Side-chain replacements in a minibinder against a phasin

The target is the polyhydroxyalkanoate synthesis regulator phasin from the Terrabacteria group.

Target sequence: MTTEEKSGREGRGAFYEISRKVLLAAIGAAVVAQDEIEGFVNRLVERGEMAEKDARKLVQEVLDRREKLEKERRASREQARAGAVATRADVEALSARIAELNKKIEELKKEKGV

Starting binder sequence: NKKMDKMIKPLKKVIKILKKLAKSLEEVIEEYEGDEEYKELVEEFKEMLKMAKFVLEILEFYKEVLEKLKKIVEKNNN

Predicted structure:
């Protein structure tokens, strides 16, 4: 194994781990957004600002997307690791994860000469 | 209104980063496709890319929902 191959292999491993963390954080963001949407819709109906019929339809669309996400997570190798870990703290830390990913993407581009 | 913006702005940032991730995964997959030494890792990247694209679709939908809710509140003067 050449030094260049060894370096490329280590860089791809780091890229995989950062990519996994970003994906997990994005899944967490989806879960949080889902909960916030449902809560916000319920408050609008309670205040009389949204018809119950419209709210029910919108909530059903959100629930349909939730079910699809859960189904895809269950089918994914990442499902066991991601399904229980998404938290509000993960979503709040997302800016730091984004910054870290941007740095790793730029490092991979420099390594590849792009 | 301000609460909606506090949700929509971070969501847009996540969408932007996830789009970058998906593009980077596509480039890495293409670079190492067919390399027997990295076959398992490429399969991992392909699975991750599939999930990233799916999560992106979900986030785009939730962004659209939040924008619709914001318009409803603005139209109803609340």
């Amino acid at each position: 194994m050449t030094t260049e191959e060894k370096s490329g292999r280590e860089g791809r491993g780091a890229f995989y781990e950062i990519s996994r963390k970003v994906l997990l954080a994005a899944i967490g963001a989806a879960v949080v957004a889902q909960d916030e949407i449902e809560g916000f819709v319920n408050r609008l109906v309670e205040r009389g600002e949204m018809a119950e019929k419209d709210a029910r339809k919108l909530v059903q669309e959100v629930l349909d997307r939730r079910e699809k996400l859960e189904k895809e997570r269950r089918a994914s190798r990442e499902q066991a690791r991601a399904g229980a870990v998404a938290t509000r703290a993960d979503v709040e830390a997302l800016s730091a994860r984004i910054a870290e990913l941007n740095k790793k993407i730029e490092e991979l581009k420099k390594e590849k000469g792009v | 209104n301000k609460k909606m913006d506090k949700m929509i702005k971070p969501l847009k940032k996540v969408i932007k980063i996830l789009k970058k991730l998906a593009k980077s995964l596509e480039e890495v997959i293409e670079e190492y496709e067919g390399d027997e030494e990295y076959k398992e890792l490429v399969e991992e990247f392909k699975e991750m890319l599939k999930m990233a694209k799916f999560v992106l679709e979900i986030l785009e939908f939730y962004k659209e929902v939040l924008e619709k809710l914001k318009k409803i509140v603005e139209k109803n003067n609340n």

All structures and binding effects described here are computed predictions, not laboratory measurements.

1. Problem: Binder Glu40, in the second helix, makes no lasting contact with the target. What does E40A do? Solution: Predicted affinity is about the same, so the starting sequence remains the working design. Alanine does not engage the target either, and the acid appears dispensable.

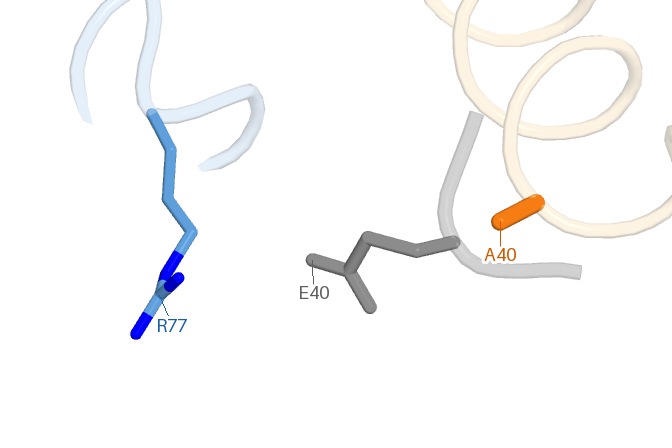
E40A with target Arg77, showing the old side chain in gray, the new one in orange and the target in blue. Throughout, dashed lines are the polar contacts of just the one model drawn; the text counts only contacts that most of the models share.

2. Problem: Binder Met7, in the first helix, rests against target Ala33 and Glu36, while Leu41, in the second, meets target Arg12 and Tyr16. How does M7G/L41A fare? Solution: Predicted affinity hardly moves, and the candidate is set aside. Gly7 only grazes Glu36, and Ala41 has no stable partner. Elsewhere, binder Tyr62 gains a hydrogen bond to the backbone of target Val62, and binder Glu31 loses its salt bridge to target Lys112. The lost packing may be minor or compensated.

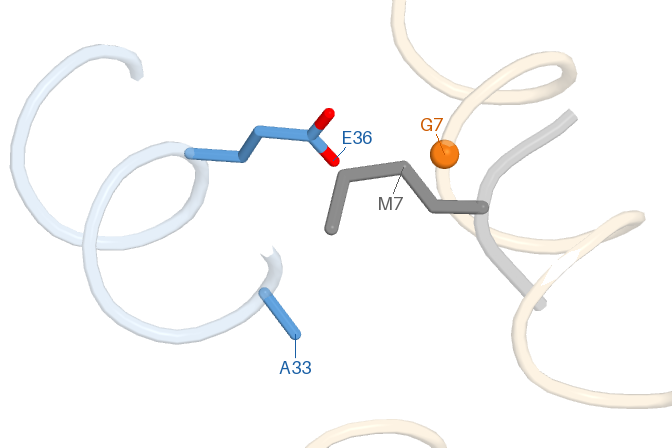
M7G with target Ala33 and Glu36.

3. Problem: Tyr38, in the binder's loop, lies against target Arg12 and hydrogen-bonds to it. What follows from Y38F? Solution: Predicted affinity holds level, and the working design stands. Phenylalanine keeps the packing without the hydrogen bond, suggesting that the hydroxyl adds little.

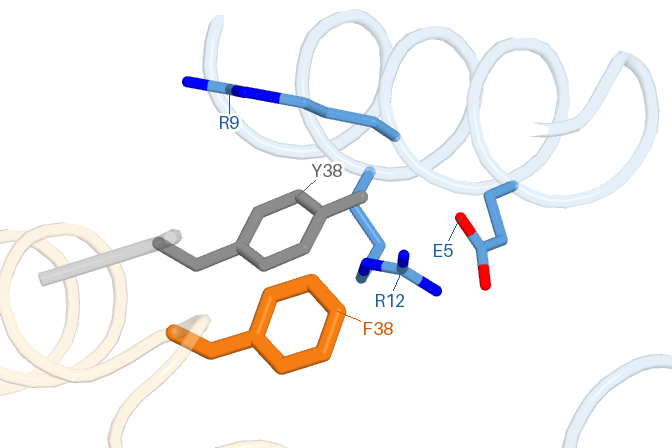
Y38F with target Glu5, Arg9 and Arg12.

4. Problem: Glu44, in the binder's second helix, touches and hydrogen-bonds to target Tyr16, with target Glu78 nearby. What is the effect of E44T? Solution: Predicted affinity increases, and this becomes the working design. Thr44 still touches Tyr16 but gives up the hydrogen bond. A neutral side chain probably helps by relieving repulsion from Glu78. The binder's Tyr62 and Glu31 contacts also shift as in candidate 2, where those shifts accompany no net gain.

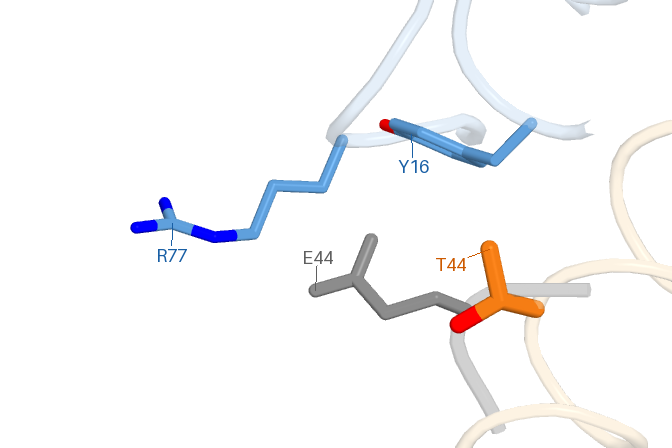
E44T with target Tyr16 and Arg77.

5. Problem: Further along that helix, binder Phe61 lies against target Glu61 and Arg65, and binder Ile72 brushes target Leu44 and Glu49. What happens with F61V/I72D? Solution: Predicted affinity decreases sharply, and both replacements are dropped. The candidate cannot be placed reliably on the target, so its contacts are unknown. Valine may leave a gap where the ring was, and aspartate may be unwelcome beside a leucine and another acid, but neither replacement can be singled out.

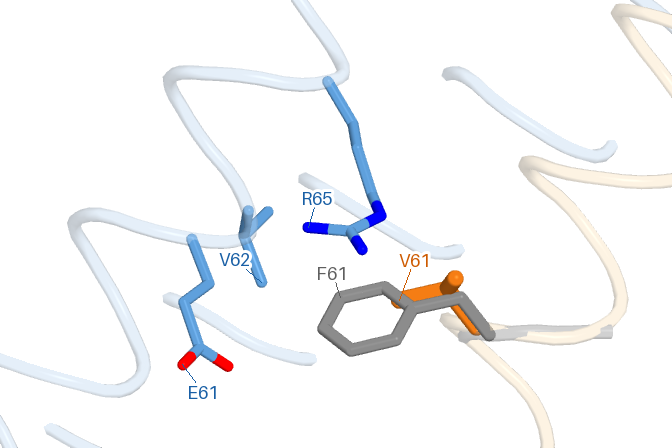
F61V, laid onto the earlier design's pose, with target Glu61, Val62 and Arg65.

6. Problem: Asn1, at the binder's tip, has only glancing contact with target Phe40. How does N1Y compare? Solution: Predicted affinity decreases, so asparagine stays. Tyr1 merely skims target Arg47, and distant binder Glu47 loses its hydrogen bond to the backbone of target Arg77. That loss may contribute, but the local contacts offer no clear explanation.

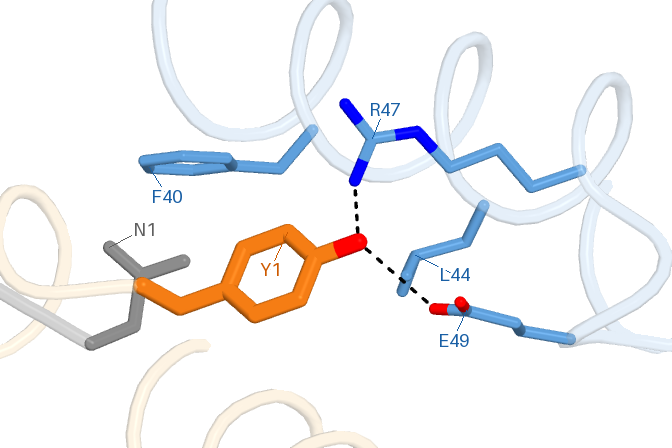
N1Y with target Phe40, Leu44, Arg47 and Glu49.

7. Problem: In the binder's second helix, Met48 sits against target Tyr16, Ser19 and Arg20, and Ile58 against target Arg65 and Leu69. What does M48R/I58T do? Solution: The pair increases predicted affinity and joins E44T in the working design. Arg48 contacts target Tyr16, Arg20, Leu23 and Glu78, hydrogen-bonds to Ser19 and the Tyr16 backbone, and forms a salt bridge with Glu78. Thr58 retains only Arg65. Arginine's long stem can pack much like methionine while its charged tip finds polar partners, plausibly outweighing repulsion from Arg20. Since the replacements arrive together, their separate contributions are unknown.

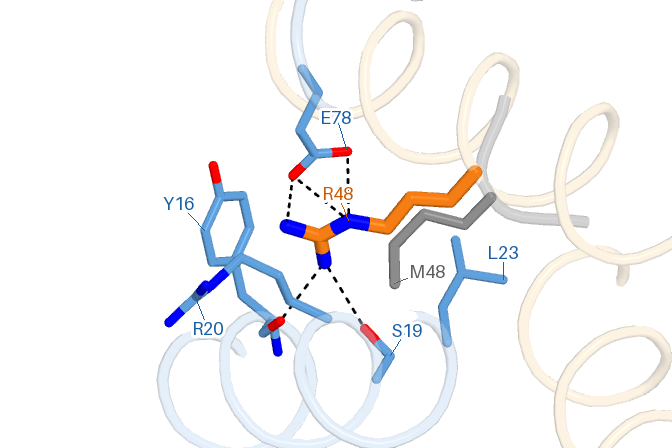
M48R with target Tyr16, Ser19, Arg20, Leu23 and Glu78.

8. Problem: Phe45, in the binder's second helix, nestles against target Phe15 and Tyr16. What comes of F45Y? Solution: There is no appreciable change in predicted affinity, and phenylalanine is kept. Tyrosine meets the same aromatic partners, and its hydroxyl finds no hydrogen bond to the target, so either ring seems to serve.

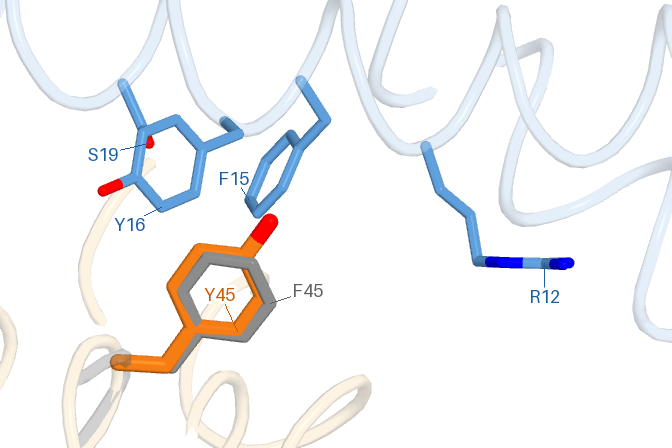
F45Y with target Arg12, Phe15, Tyr16 and Ser19.

9. Problem: Binder Glu43, also in the second helix, has no persistent partner on the target. How does E43S fare? Solution: Predicted affinity stays similar, and the replacement is not adopted. Ser43 grazes target Arg77, probably too lightly to matter. Binder Lys13 loses a hydrogen bond to target Ser95 without evident cost.

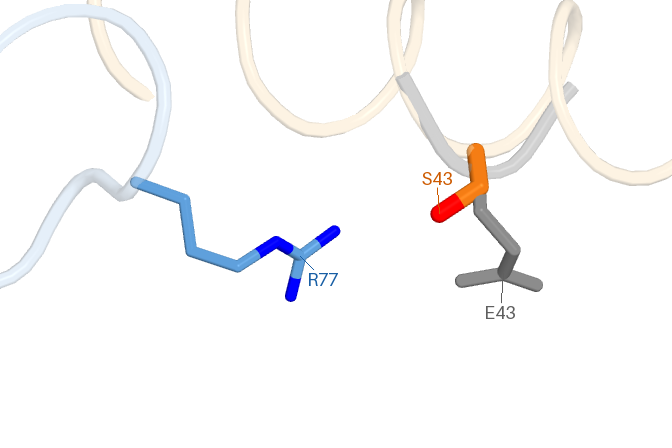
E43S with target Arg77.

10. Problem: Val28, in the binder's first helix, touches target Phe15. What is the effect of V28Q? Solution: The candidate roughly matches the working design in predicted affinity and is set aside. Gln28 still touches Phe15, perhaps because its methylene groups stand in for valine's nonpolar surface.

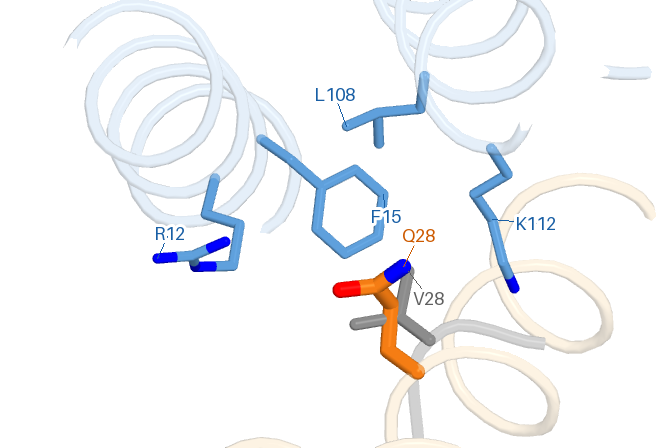
V28Q with target Arg12, Phe15, Leu108 and Lys112.

11. Problem: In the binder's first helix, Met4 contacts target Phe40 and Ile17 contacts target Ile98. What happens with M4V/I17Y? Solution: Predicted affinity is essentially unchanged, and neither is carried forward. Val4 still reaches Phe40, while Tyr17 spreads over target Leu94, Ser95 and Ile98. It hydrogen-bonds to Ser95 as binder Lys13 ceases to, so the exchange may simply break even.

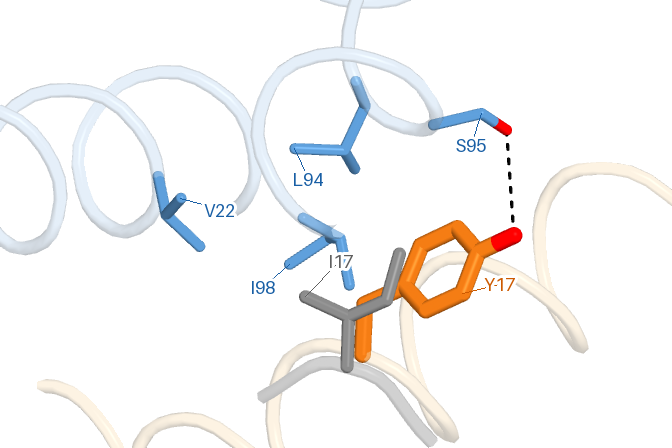
I17Y with target Val22, Leu94, Ser95 and Ile98.

12. Problem: Asn76, near the binder's C-terminus, touches target Glu49 and hydrogen-bonds to its backbone, while binder Glu43 lacks a regular partner. What does E43S/N76H do? Solution: Little changes in predicted affinity, and the working design stands. Ser43 makes no lasting contact, and His76 rests on Glu49 without the hydrogen bond, which may be worth little at this edge of the interface.

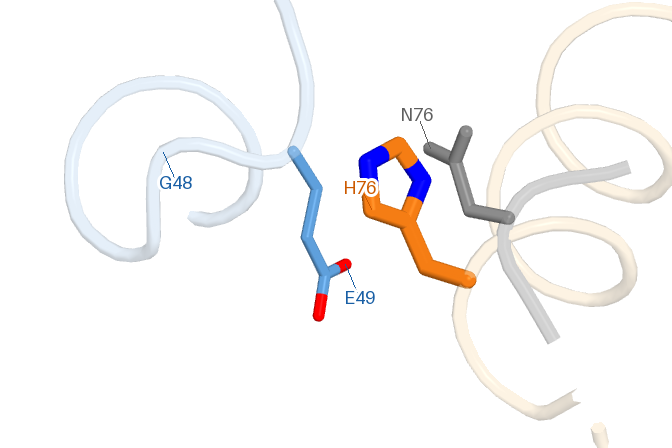
N76H with target Gly48 and Glu49.

13. Problem: Binder Leu11, in the first helix, touches target Ala33, and binder Tyr38 contacts and hydrogen-bonds to target Arg12. How does L11Y/Y38L compare? Solution: Predicted affinity comes out about even, so neither is retained. Tyr11 covers target Ala29 and Ala33 and hydrogen-bonds to target Glu36 and the Ala33 backbone. Leu38 keeps only the packing against Arg12. A gain could be cancelling a loss, or both effects could be small.

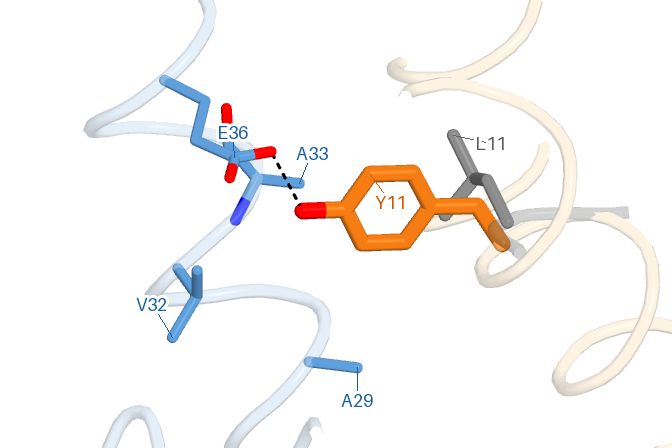
L11Y with target Ala29, Val32, Ala33 and Glu36.

14. Problem: Asn77, at the end of the binder's second helix, does not consistently touch the target. What follows from N77H? Solution: Predicted affinity remains much the same, and asparagine stays. Histidine likewise finds no partner, which probably explains the indifference.

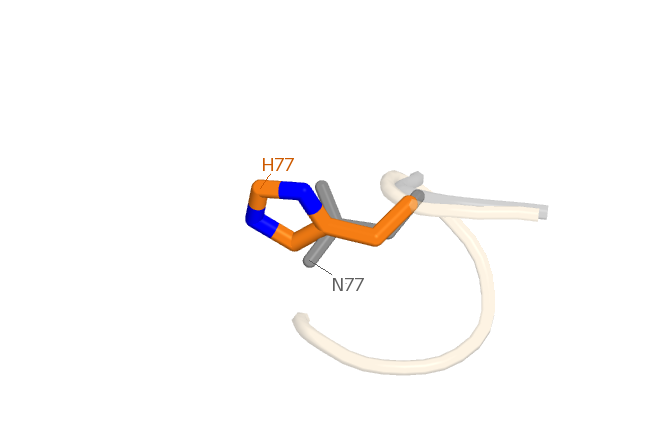
N77H, with the old binder laid onto the new pose and no target residue near enough to draw.

15. Problem: Binder Asn76 lies against target Glu49 and bonds to its backbone. What does N76H do alone? Solution: It leaves predicted affinity about level and is not kept. Histidine again preserves the contact but not the hydrogen bond, supporting the inference from candidate 12 that this bond is expendable.

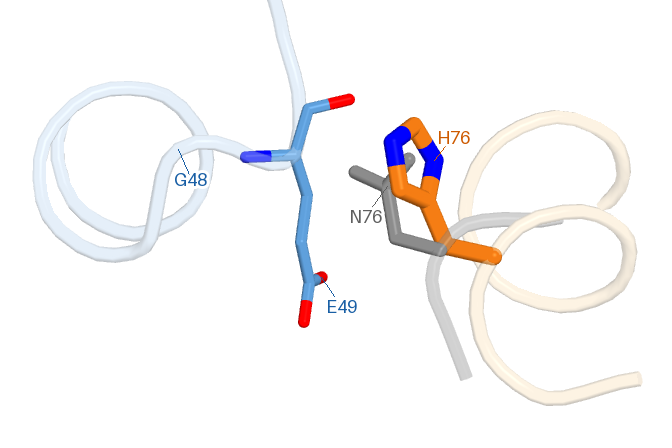
N76H with target Gly48 and Glu49.

16. Problem: Binder Glu40 still has no settled contact with the target. How does E40A fare alongside E44T/M48R/I58T? Solution: Predicted affinity shows no real shift, and glutamate is retained. Ala40 also stays out of contact. Binder Glu47 no longer sits close to the like charge of target Glu78, and binder Val65 loses contact with target Val62, with no apparent net effect.

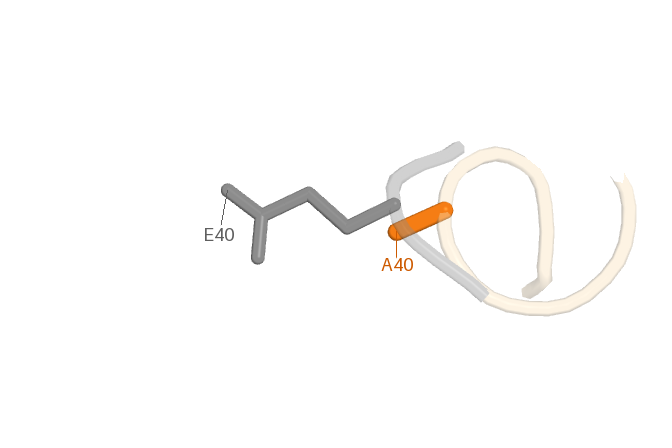
E40A, with no target residue near enough to draw.

The best design overall is candidate 7, which carries E44T/M48R/I58T and has higher predicted affinity than the start, with a confidently modelled interface.

Final binder sequence: NKKMDKMIKPLKKVIKILKKLAKSLEEVIEEYEGDEEYKELVETFKERLKMAKFVLETLEFYKEVLEKLKKIVEKNNN

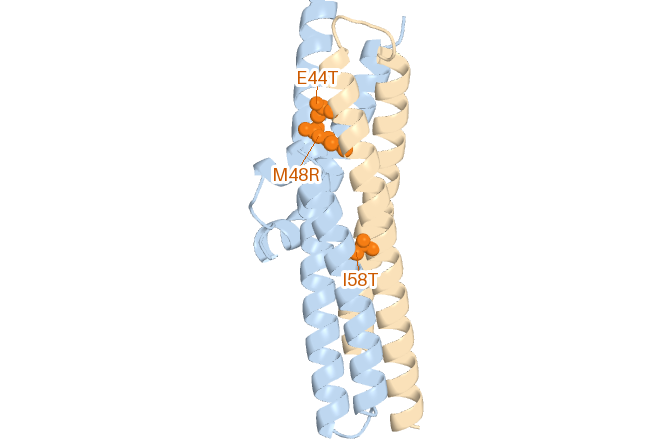
The final complex, with the target pale blue, the binder pale orange and side chains that differ from the start as orange spheres.

The predictions favor a long, largely nonpolar binding face. Binder Val14, Leu18, Leu21, Leu25 and Phe45 cover the target stretch from Phe15 to Ala29. Binder Phe54, Phe61 and Tyr62 meet the helix around target Arg65, while binder Val65, Leu69 and Val73 cover the patch around target Ile37 and Phe40. Most of these positions are never varied, so their importance is inferred from contacts.

Near target Tyr16 and Glu78, the predictions favor a small neutral residue at binder position 44, and arginine at 48 together with threonine at 58. Binder positions 38 and 45 accept either phenylalanine or tyrosine, and 28, 40, 43, 76 and 77 tolerate the replacements tried. Added hydrogen bonds do not reliably increase predicted affinity. The choices to avoid are an acid at 44, tyrosine at 1, and shrinking Phe61 while placing aspartate at 72.